# Tuning a minibinder against a mycobacterial GDSL-like lipase

The surface covered by the binder was built around two target strands, with nonpolar patches on the neighboring helices and charged residues in the surrounding loops. It belonged to a GDSL-like lipase/acylhydrolase family protein from Mycobacteriaceae. The 63-residue minibinder paired two strands of its own with the target's and laid its first helix alongside. All structures and binding outcomes described here came from computation, not measurement.

Target sequence: MAWGEMLDGSDLADTVAPGVQVVADVAAEGRAGYAVPGDHGSVFVDLTARAVKPDDVLVVFFGSRNDQGVDAGLLAEMARNAFDLARRITPAARLLVIGPPWPTADVPESVLQVRDILNATAHGAGAAFVDPIADRWFVDRPDLIGPDGVHPNDAGHAYLADKIAPIIGAQLPRRR

Starting binder: QVFFLKIALNFNDKARKFLRRVARAVFWKDAGIIVALRPPTDDDEDDDDEEEELEELEEFIRQ

The predicted pose of the binder on its target:
Amino acid sequence: MAWGEMLDGSDLADTVAPGVQVVADVAAEGRAGYAVPGDHGSVFVDLTARAVKPDDVLVVFFGSRNDQGVDAGLLAEMARNAFDLARRITPAARLLVIGPPWPTADVPESVLQVRDILNATAHGAGAAFVDPIADRWFVDRPDLIGPDGVHPNDAGHAYLADKIAPIIGAQLPRRR
Amino acid sequence: QVFFLKIALNFNDKARKFLRRVARAVFWKDAGIIVALRPPTDDDEDDDDEEEELEELEEFIRQ
């Protein structure tokens, strides 16, 4: 029973609005990008339509190494369609776009291009943009990456959660 | 398949467990993920099986 504990770590309380209870509606699909259909044909706008409700206060878009190699204009258009749909369904919500993370400092140019397009598109749509690459997530932390050099291990997943939790908390409204 | 989950969170240990699984889905499944967050309603406040909800996300990751 960890629910409602306001003292679940002083750092978490500082970075997440204390006492905030939320419901998360999650839509996810393997290999889905903003412009690249995933394993079952969805792109981000389709996932947005499934997850977003009119009473949402924050919508988080995460992922998109899958969009590598997509024409820049198409990627920007498809990302904007997803953000505009969220805005139409829930006009009062903040939008948060987390750009592609990468497990090392040696980021492919194709991933950097996706990051740049999503950053610009998010800004144009009034969405907050978090840039794991610019923020150097995983850099100098080989202990967080598993033996294949690509996938985080369990400590790496915890690291990502520790990075994302305060970002989400800062976007949530304070309890009233 | 397209994964859909409704889960109640209080930003504490449960949120961290949820976000660990989101992170794993992004890296191991190359998932695109939308997380839409809203205030609870009366219907949502008795959603007692959050551990089952986390297991559903874990099962999605394993597919």

Each variant was made from, and compared with, the best design so far, called the parent. Mutations were always in the binder, and target residues are identified as such.

## The first helix and second strand

Glutamate in place of Phe27 was predicted to be deleterious. Near the end of the first helix, the phenylalanine had rested against target Pro101, Pro152 and Leu160. Glutamate formed a salt bridge with target Arg65 but kept only Pro152 of those three, suggesting that an ion pair could not repay the lost nonpolar packing.

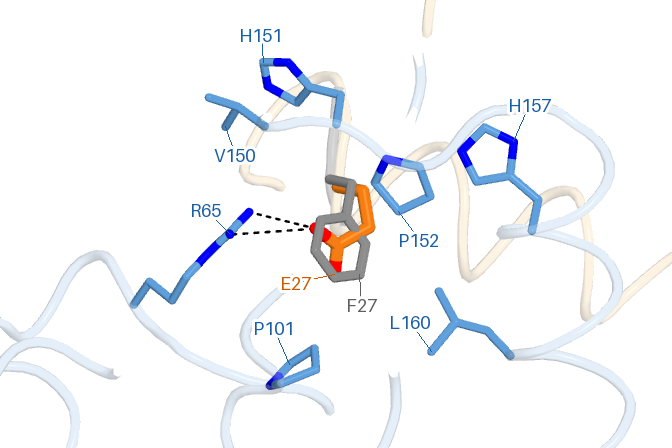
Glutamate (orange) in place of Phe27 (gray), with target residues including Arg65, Pro101, Pro152 and Leu160 in blue. The close-ups each come from a single predicted structure, whose polar contacts are dashed; the text counts only contacts that most of the models share.

Tryptophan in place of Arg38, on the second strand, was predicted to be strongly deleterious. It preserved the backbone hydrogen bond to target Val23 and still touched target Asp55 and Asp56, but the salt bridge to target Asp25 disappeared. A bulky, uncharged ring probably suited this acidic neighborhood poorly.

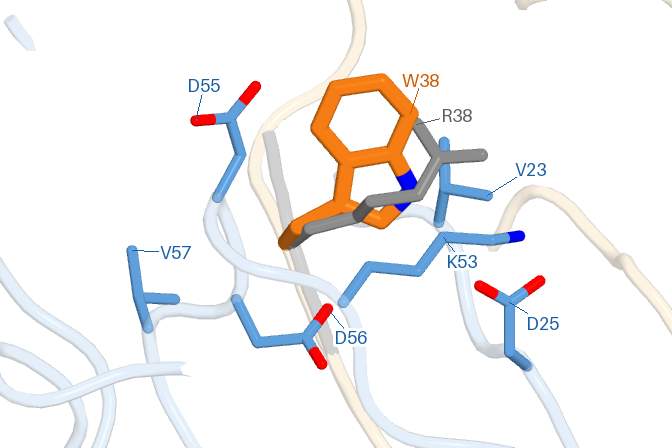
Tryptophan in place of Arg38, with target Val23, Asp25, Asp55 and Asp56.

Next door, phenylalanine in place of Leu37 was predicted to be beneficial. The ring retained leucine's contacts with target Ala24, Leu58 and Leu172 and also reached target Val22, Val60 and Ile168. It appeared to fill a hydrophobic pocket more completely without disturbing strand pairing. This variant became the parent.

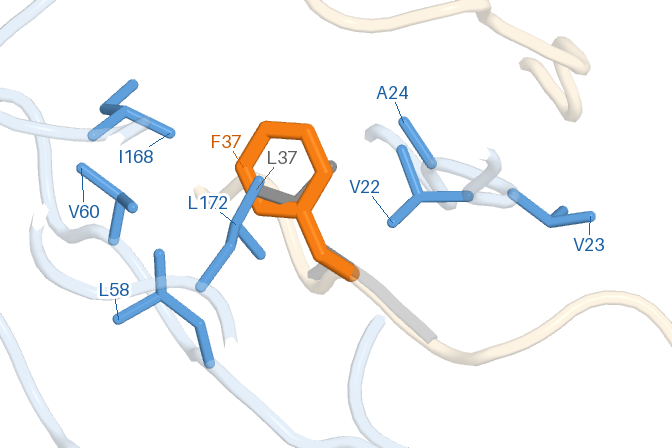
Phenylalanine in place of Leu37, with target Val22, Ala24, Leu58, Val60, Ile168 and Leu172.

On the same strand, valine in place of Ile34 was predicted to be deleterious. Both side chains met target Phe44, Leu47, Thr48, Ala51 and Phe61, so the contacts offered no clear explanation. Valine, one carbon smaller, may have fitted less snugly in this parent.

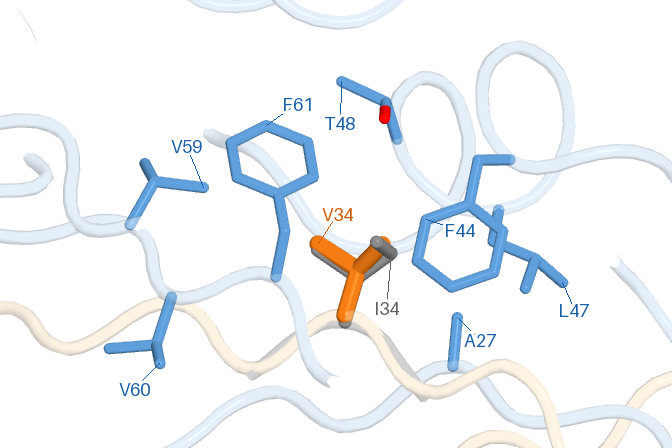
Valine in place of Ile34, with target Phe44, Leu47, Thr48 and Phe61.

## The amino terminus, helix face and charged rim

Methionine in place of Gln1 was predicted to be deleterious. Glutamine had only grazed target His40, whereas methionine made backbone hydrogen bonds to target Gly30 and His40. Contacts shifted elsewhere too, and losses such as the bond from binder Phe27 to target His151 may have outweighed the gains.

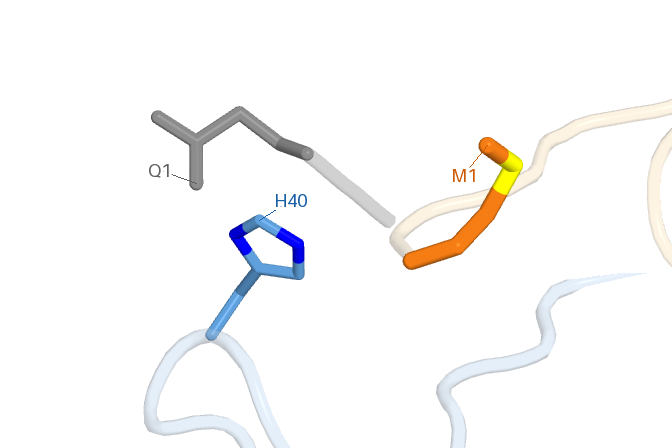
Methionine in place of Gln1 near target His40, with the old binder overlaid on the new pose.

In the first helix, glutamine in place of Val26 was predicted to be deleterious. Either residue made only glancing contact with target Phe62 and Gly63, leaving the result largely unexplained. A polar amide may have been costly in a spot where it found no hydrogen-bond partner on the target.

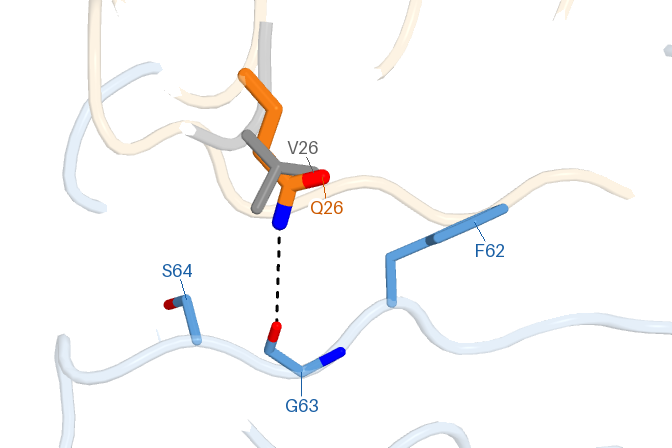
Glutamine in place of Val26, with target Phe62, Gly63 and Ser64.

One variant combined leucine in place of Lys6 with glutamate in place of both Lys29 and Arg38, and was predicted to be strongly deleterious. Leu6 let go of target Val23, while Glu29 gained a backbone bond to target Arg31. Glu38 lost the salt bridge and put negative charge beside target Asp25, Asp55 and Asp56. Repulsion there was a plausible cause, although the three mutations were not separated.

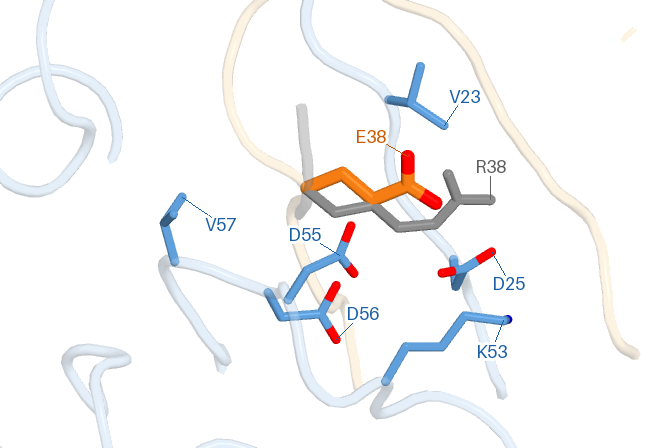
Glutamate in place of Arg38, with target Asp25, Lys53, Asp55 and Asp56.

Together, leucine in place of Val2, alanine in place of Arg24 and lysine in place of Arg38 were predicted to be deleterious. Leu2 exchanged target Ala27 and Leu47 for target Glu29, His40 and Arg50, and Ala24 still touched target His157. Lys38 formed its salt bridge with target Asp55 instead of Asp25. Keeping that positive charge was not enough in this combination, though no single mutation could be blamed.

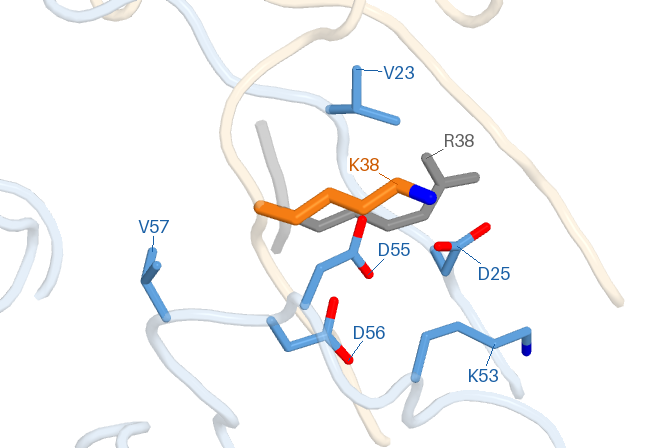
Lysine in place of Arg38, with target Val23, Asp25, Asp55 and Asp56.

Leucine in place of Arg24, on its own, was predicted to be strongly deleterious. Both residues lay against target His157, so the local contacts did not account for so large an effect. This helix position may have preferred a long, charged side chain to a branched, hydrophobic one.

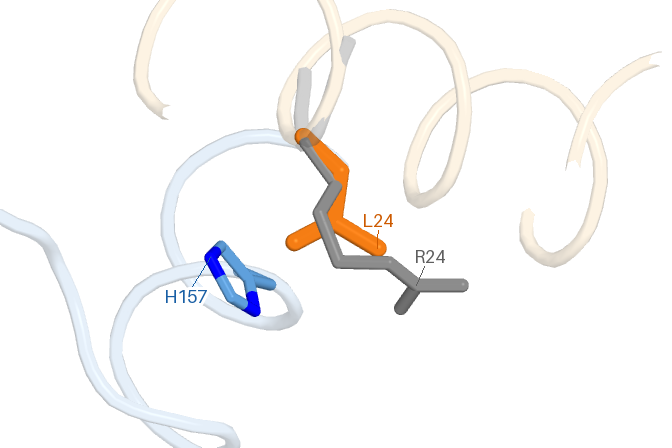
Leucine in place of Arg24, with target His157.

## The first strand and the hydrophobic pockets

Tyrosine in place of Ile7 was predicted to be deleterious. Isoleucine had helped pair the first strand through a backbone hydrogen bond with target Ala24. Tyrosine lost that bond and merely brushed target Val22, suggesting that the larger side chain had nudged the backbone out of position.

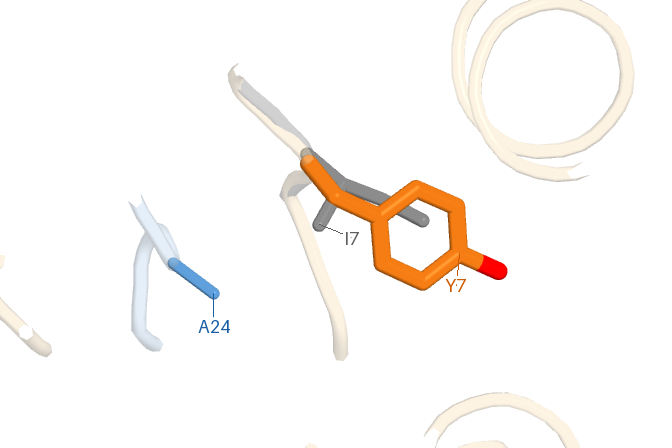
Tyrosine in place of Ile7, with target Ala24.

With isoleucine in place of Phe27, the predicted effect was deleterious. Contacts with target Pro152 and Leu160 survived, but those with target Pro101 and Phe138 did not, nor did the backbone bond to target His151. Hydrophobicity alone seemed insufficient without the reach and flat face of the ring.

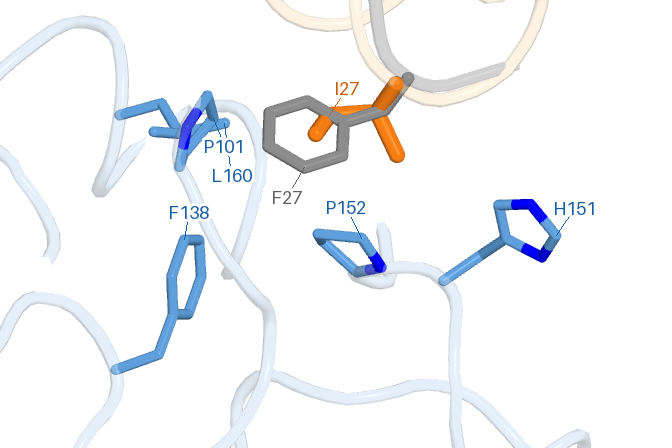
Isoleucine in place of Phe27, with target Pro101, Phe138, His151, Pro152 and Leu160.

Serine in place of Lys6, asparagine in place of Trp28 and leucine in place of Ile34 were jointly predicted to be neutral. Ser6 traded contact with target Val23 for a hydrogen bond to target Asp25. Asn28 no longer leaned on target His151 but kept hydrogen bonds to target Pro152 and His157. Leu34 left target Phe44 and Ala51 and reached target Val59. Gains and losses may have balanced, and the parent was retained.

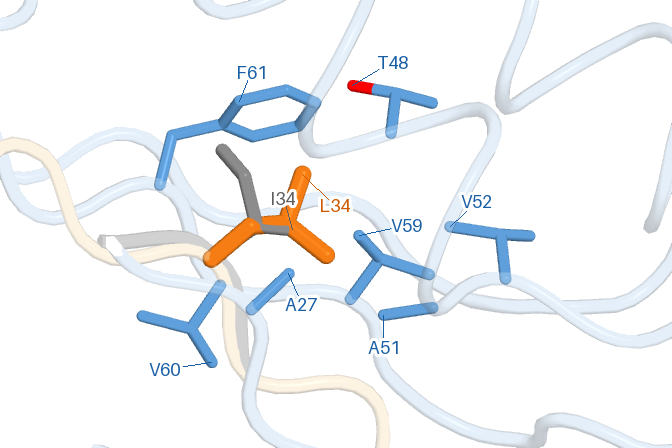
Leucine in place of Ile34, with target Thr48, Ala51, Val59 and Phe61.

A variant carrying arginine in place of Leu5, tyrosine in place of Phe27 and serine in place of Asp30 was predicted to be deleterious. Arg5 held the backbone bond to target Val26 but no longer packed against it. Tyr27 lost target Phe138 and His151, and Ser30 gave up the salt bridge to target Arg65. Any of these losses could have contributed.

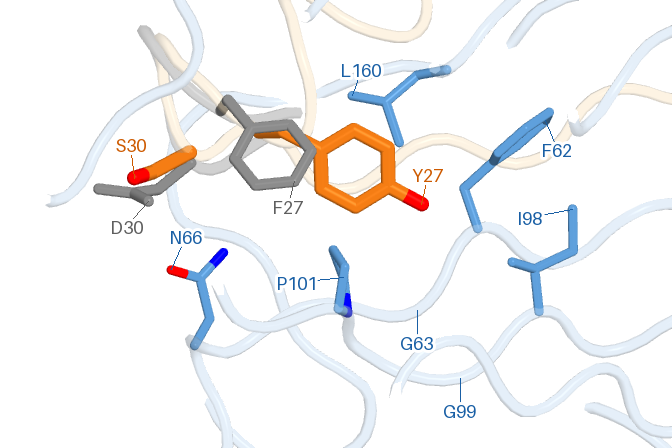
Tyrosine in place of Phe27 and serine in place of Asp30, with target Phe62, Asn66, Pro101 and Leu160.

## The interface edges and paired strands

At the start of the first helix, glutamate in place of Asn12 was predicted to be beneficial. Asparagine had hydrogen-bonded to the backbone of target Ala17, whereas glutamate lay against target Ala165 and Pro166. No salt bridge appeared, so the gain may have reflected this packing or glutamate's general suitability for a helix's first turn. The variant became the parent, carrying Glu12 and Phe37.

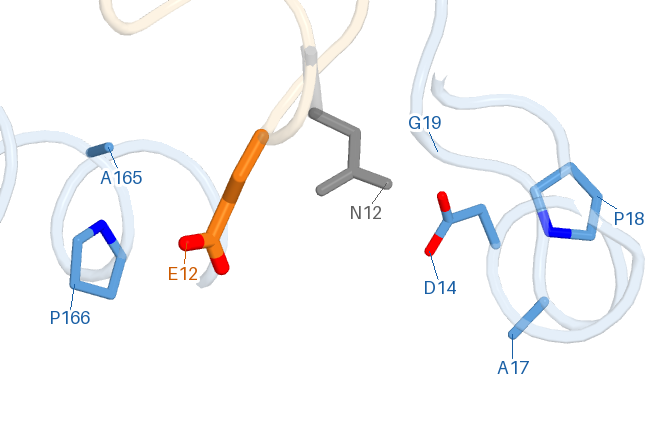
Glutamate in place of Asn12, with target Ala17, Ala165 and Pro166.

On this parent, methionine in place of Gln1 was predicted to be strongly deleterious. Like glutamine, it only skimmed the surface around target His40. Farther away, binder Asn10 lost target Gly19 and Gln21, and binder Glu12 lost target Ala165, although binder Phe11 gained contacts. These scattered shifts did not clearly explain the size of the penalty.

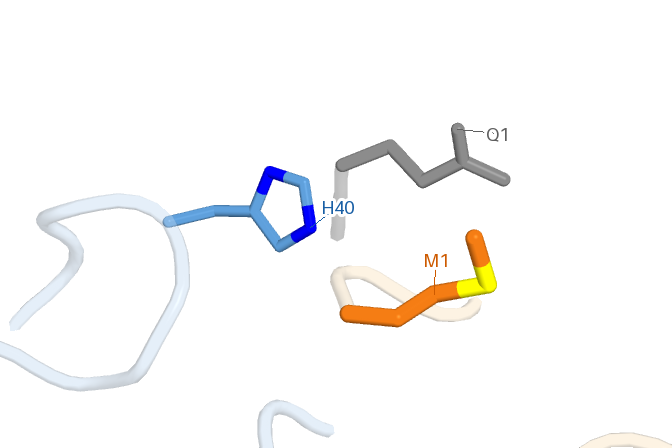
Methionine in place of Gln1 beside target His40, with the old binder superimposed on the new pose.

The combination of serine in place of Val2, tyrosine in place of Phe11 and glutamate in place of Trp28 was predicted to be beneficial. Ser2 replaced nonpolar contacts at target Ala27 and Leu47 with hydrogen bonds to target Glu29 and Ser42. Tyr11 made no lasting contact, although phenylalanine had touched target Val22, Ala165, Ile168 and Leu172, and binder Glu12 also lost its packing. Glu28 left target His151 but kept the hydrogen bond to target His157. The new polar bonds may have helped, but the contacts explained the gain poorly and no mutation could be credited alone. All three passed into the new parent.

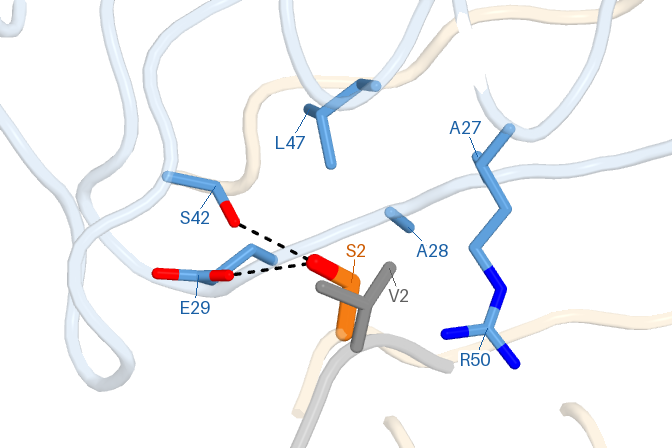
Serine in place of Val2, with target Ala27, Glu29, Ser42 and Leu47.

Leucine in place of Phe3, glycine in place of Asp30 and valine in place of Ile34 were together predicted to be neutral. Leu3 and Val34 kept their predecessors' partners, while Gly30 preserved the backbone bonds but lost the salt bridge to target Arg65. Val34 alone had been unfavorable earlier, so its effect apparently depended on context. The parent stayed unchanged.

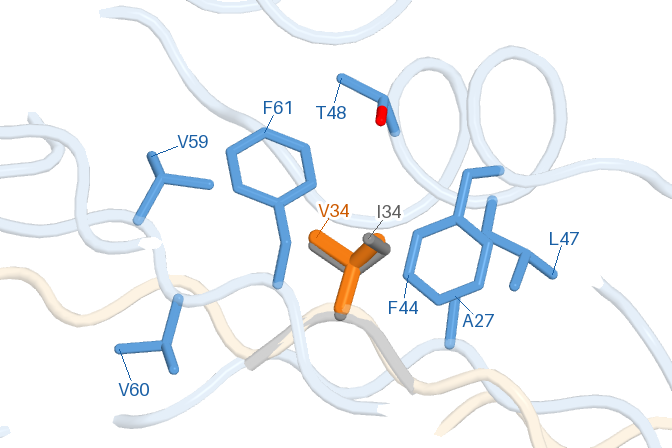
Valine in place of Ile34, with target Ala27, Phe44, Leu47, Thr48 and Phe61.

For valine in place of Leu5, the prediction was neutral. Valine maintained the backbone bond to target Val26 and added packing there, as might suit a strand-favoring residue. However, binder Ser2 lost both its hydrogen bonds to the target, perhaps cancelling the gain. The mutation was not carried forward.

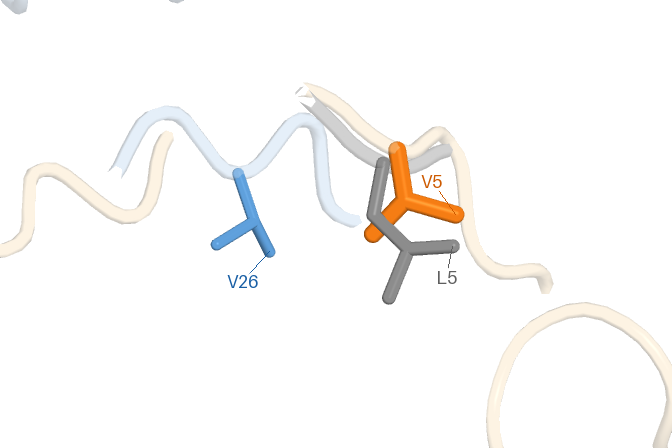
Valine in place of Leu5, with target Val26.

## The whole interface

The best design carried Ser2, Tyr11, Glu12, Glu28 and Phe37. Together these mutations were predicted to be strongly beneficial relative to the start, and the interface was modelled with confidence.

Final binder: QSFFLKIALNYEDKARKFLRRVARAVFEKDAGIIVAFRPPTDDDEDDDDEEEELEELEEFIRQ

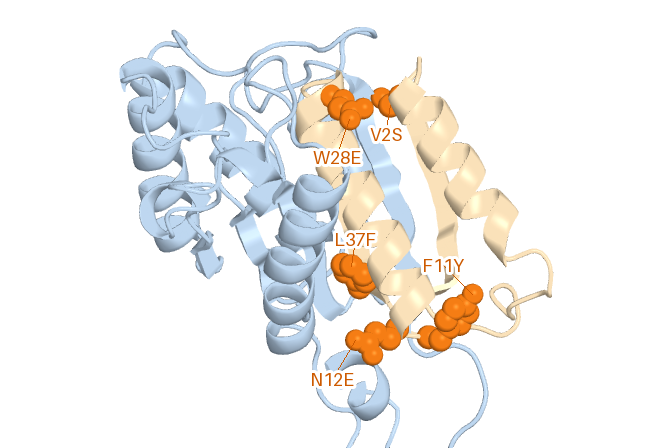
The final complex, with the target in pale blue, the binder in pale orange and side chains that differ from the start as orange spheres.

The predictions favored a binder that paired both strands with the target's backbone and filled the adjoining nonpolar pockets. That meant phenylalanine at binder position 37, phenylalanine at 27 against the target's prolines, and an aliphatic residue at 34, where isoleucine was the safest choice. Among the binder's polar positions, they favored arginine at 38 facing the target's aspartates, arginine at 24 and glutamate at 12. Ser2, Tyr11 and Glu28 were supported only as a group, while position 5 accepted either leucine or valine.

The changes to avoid, by these predictions, were an acidic or bulky aromatic residue at binder position 38, loss of the ring at 27, leucine at 24, glutamine at 26, tyrosine at 7 and methionine at 1.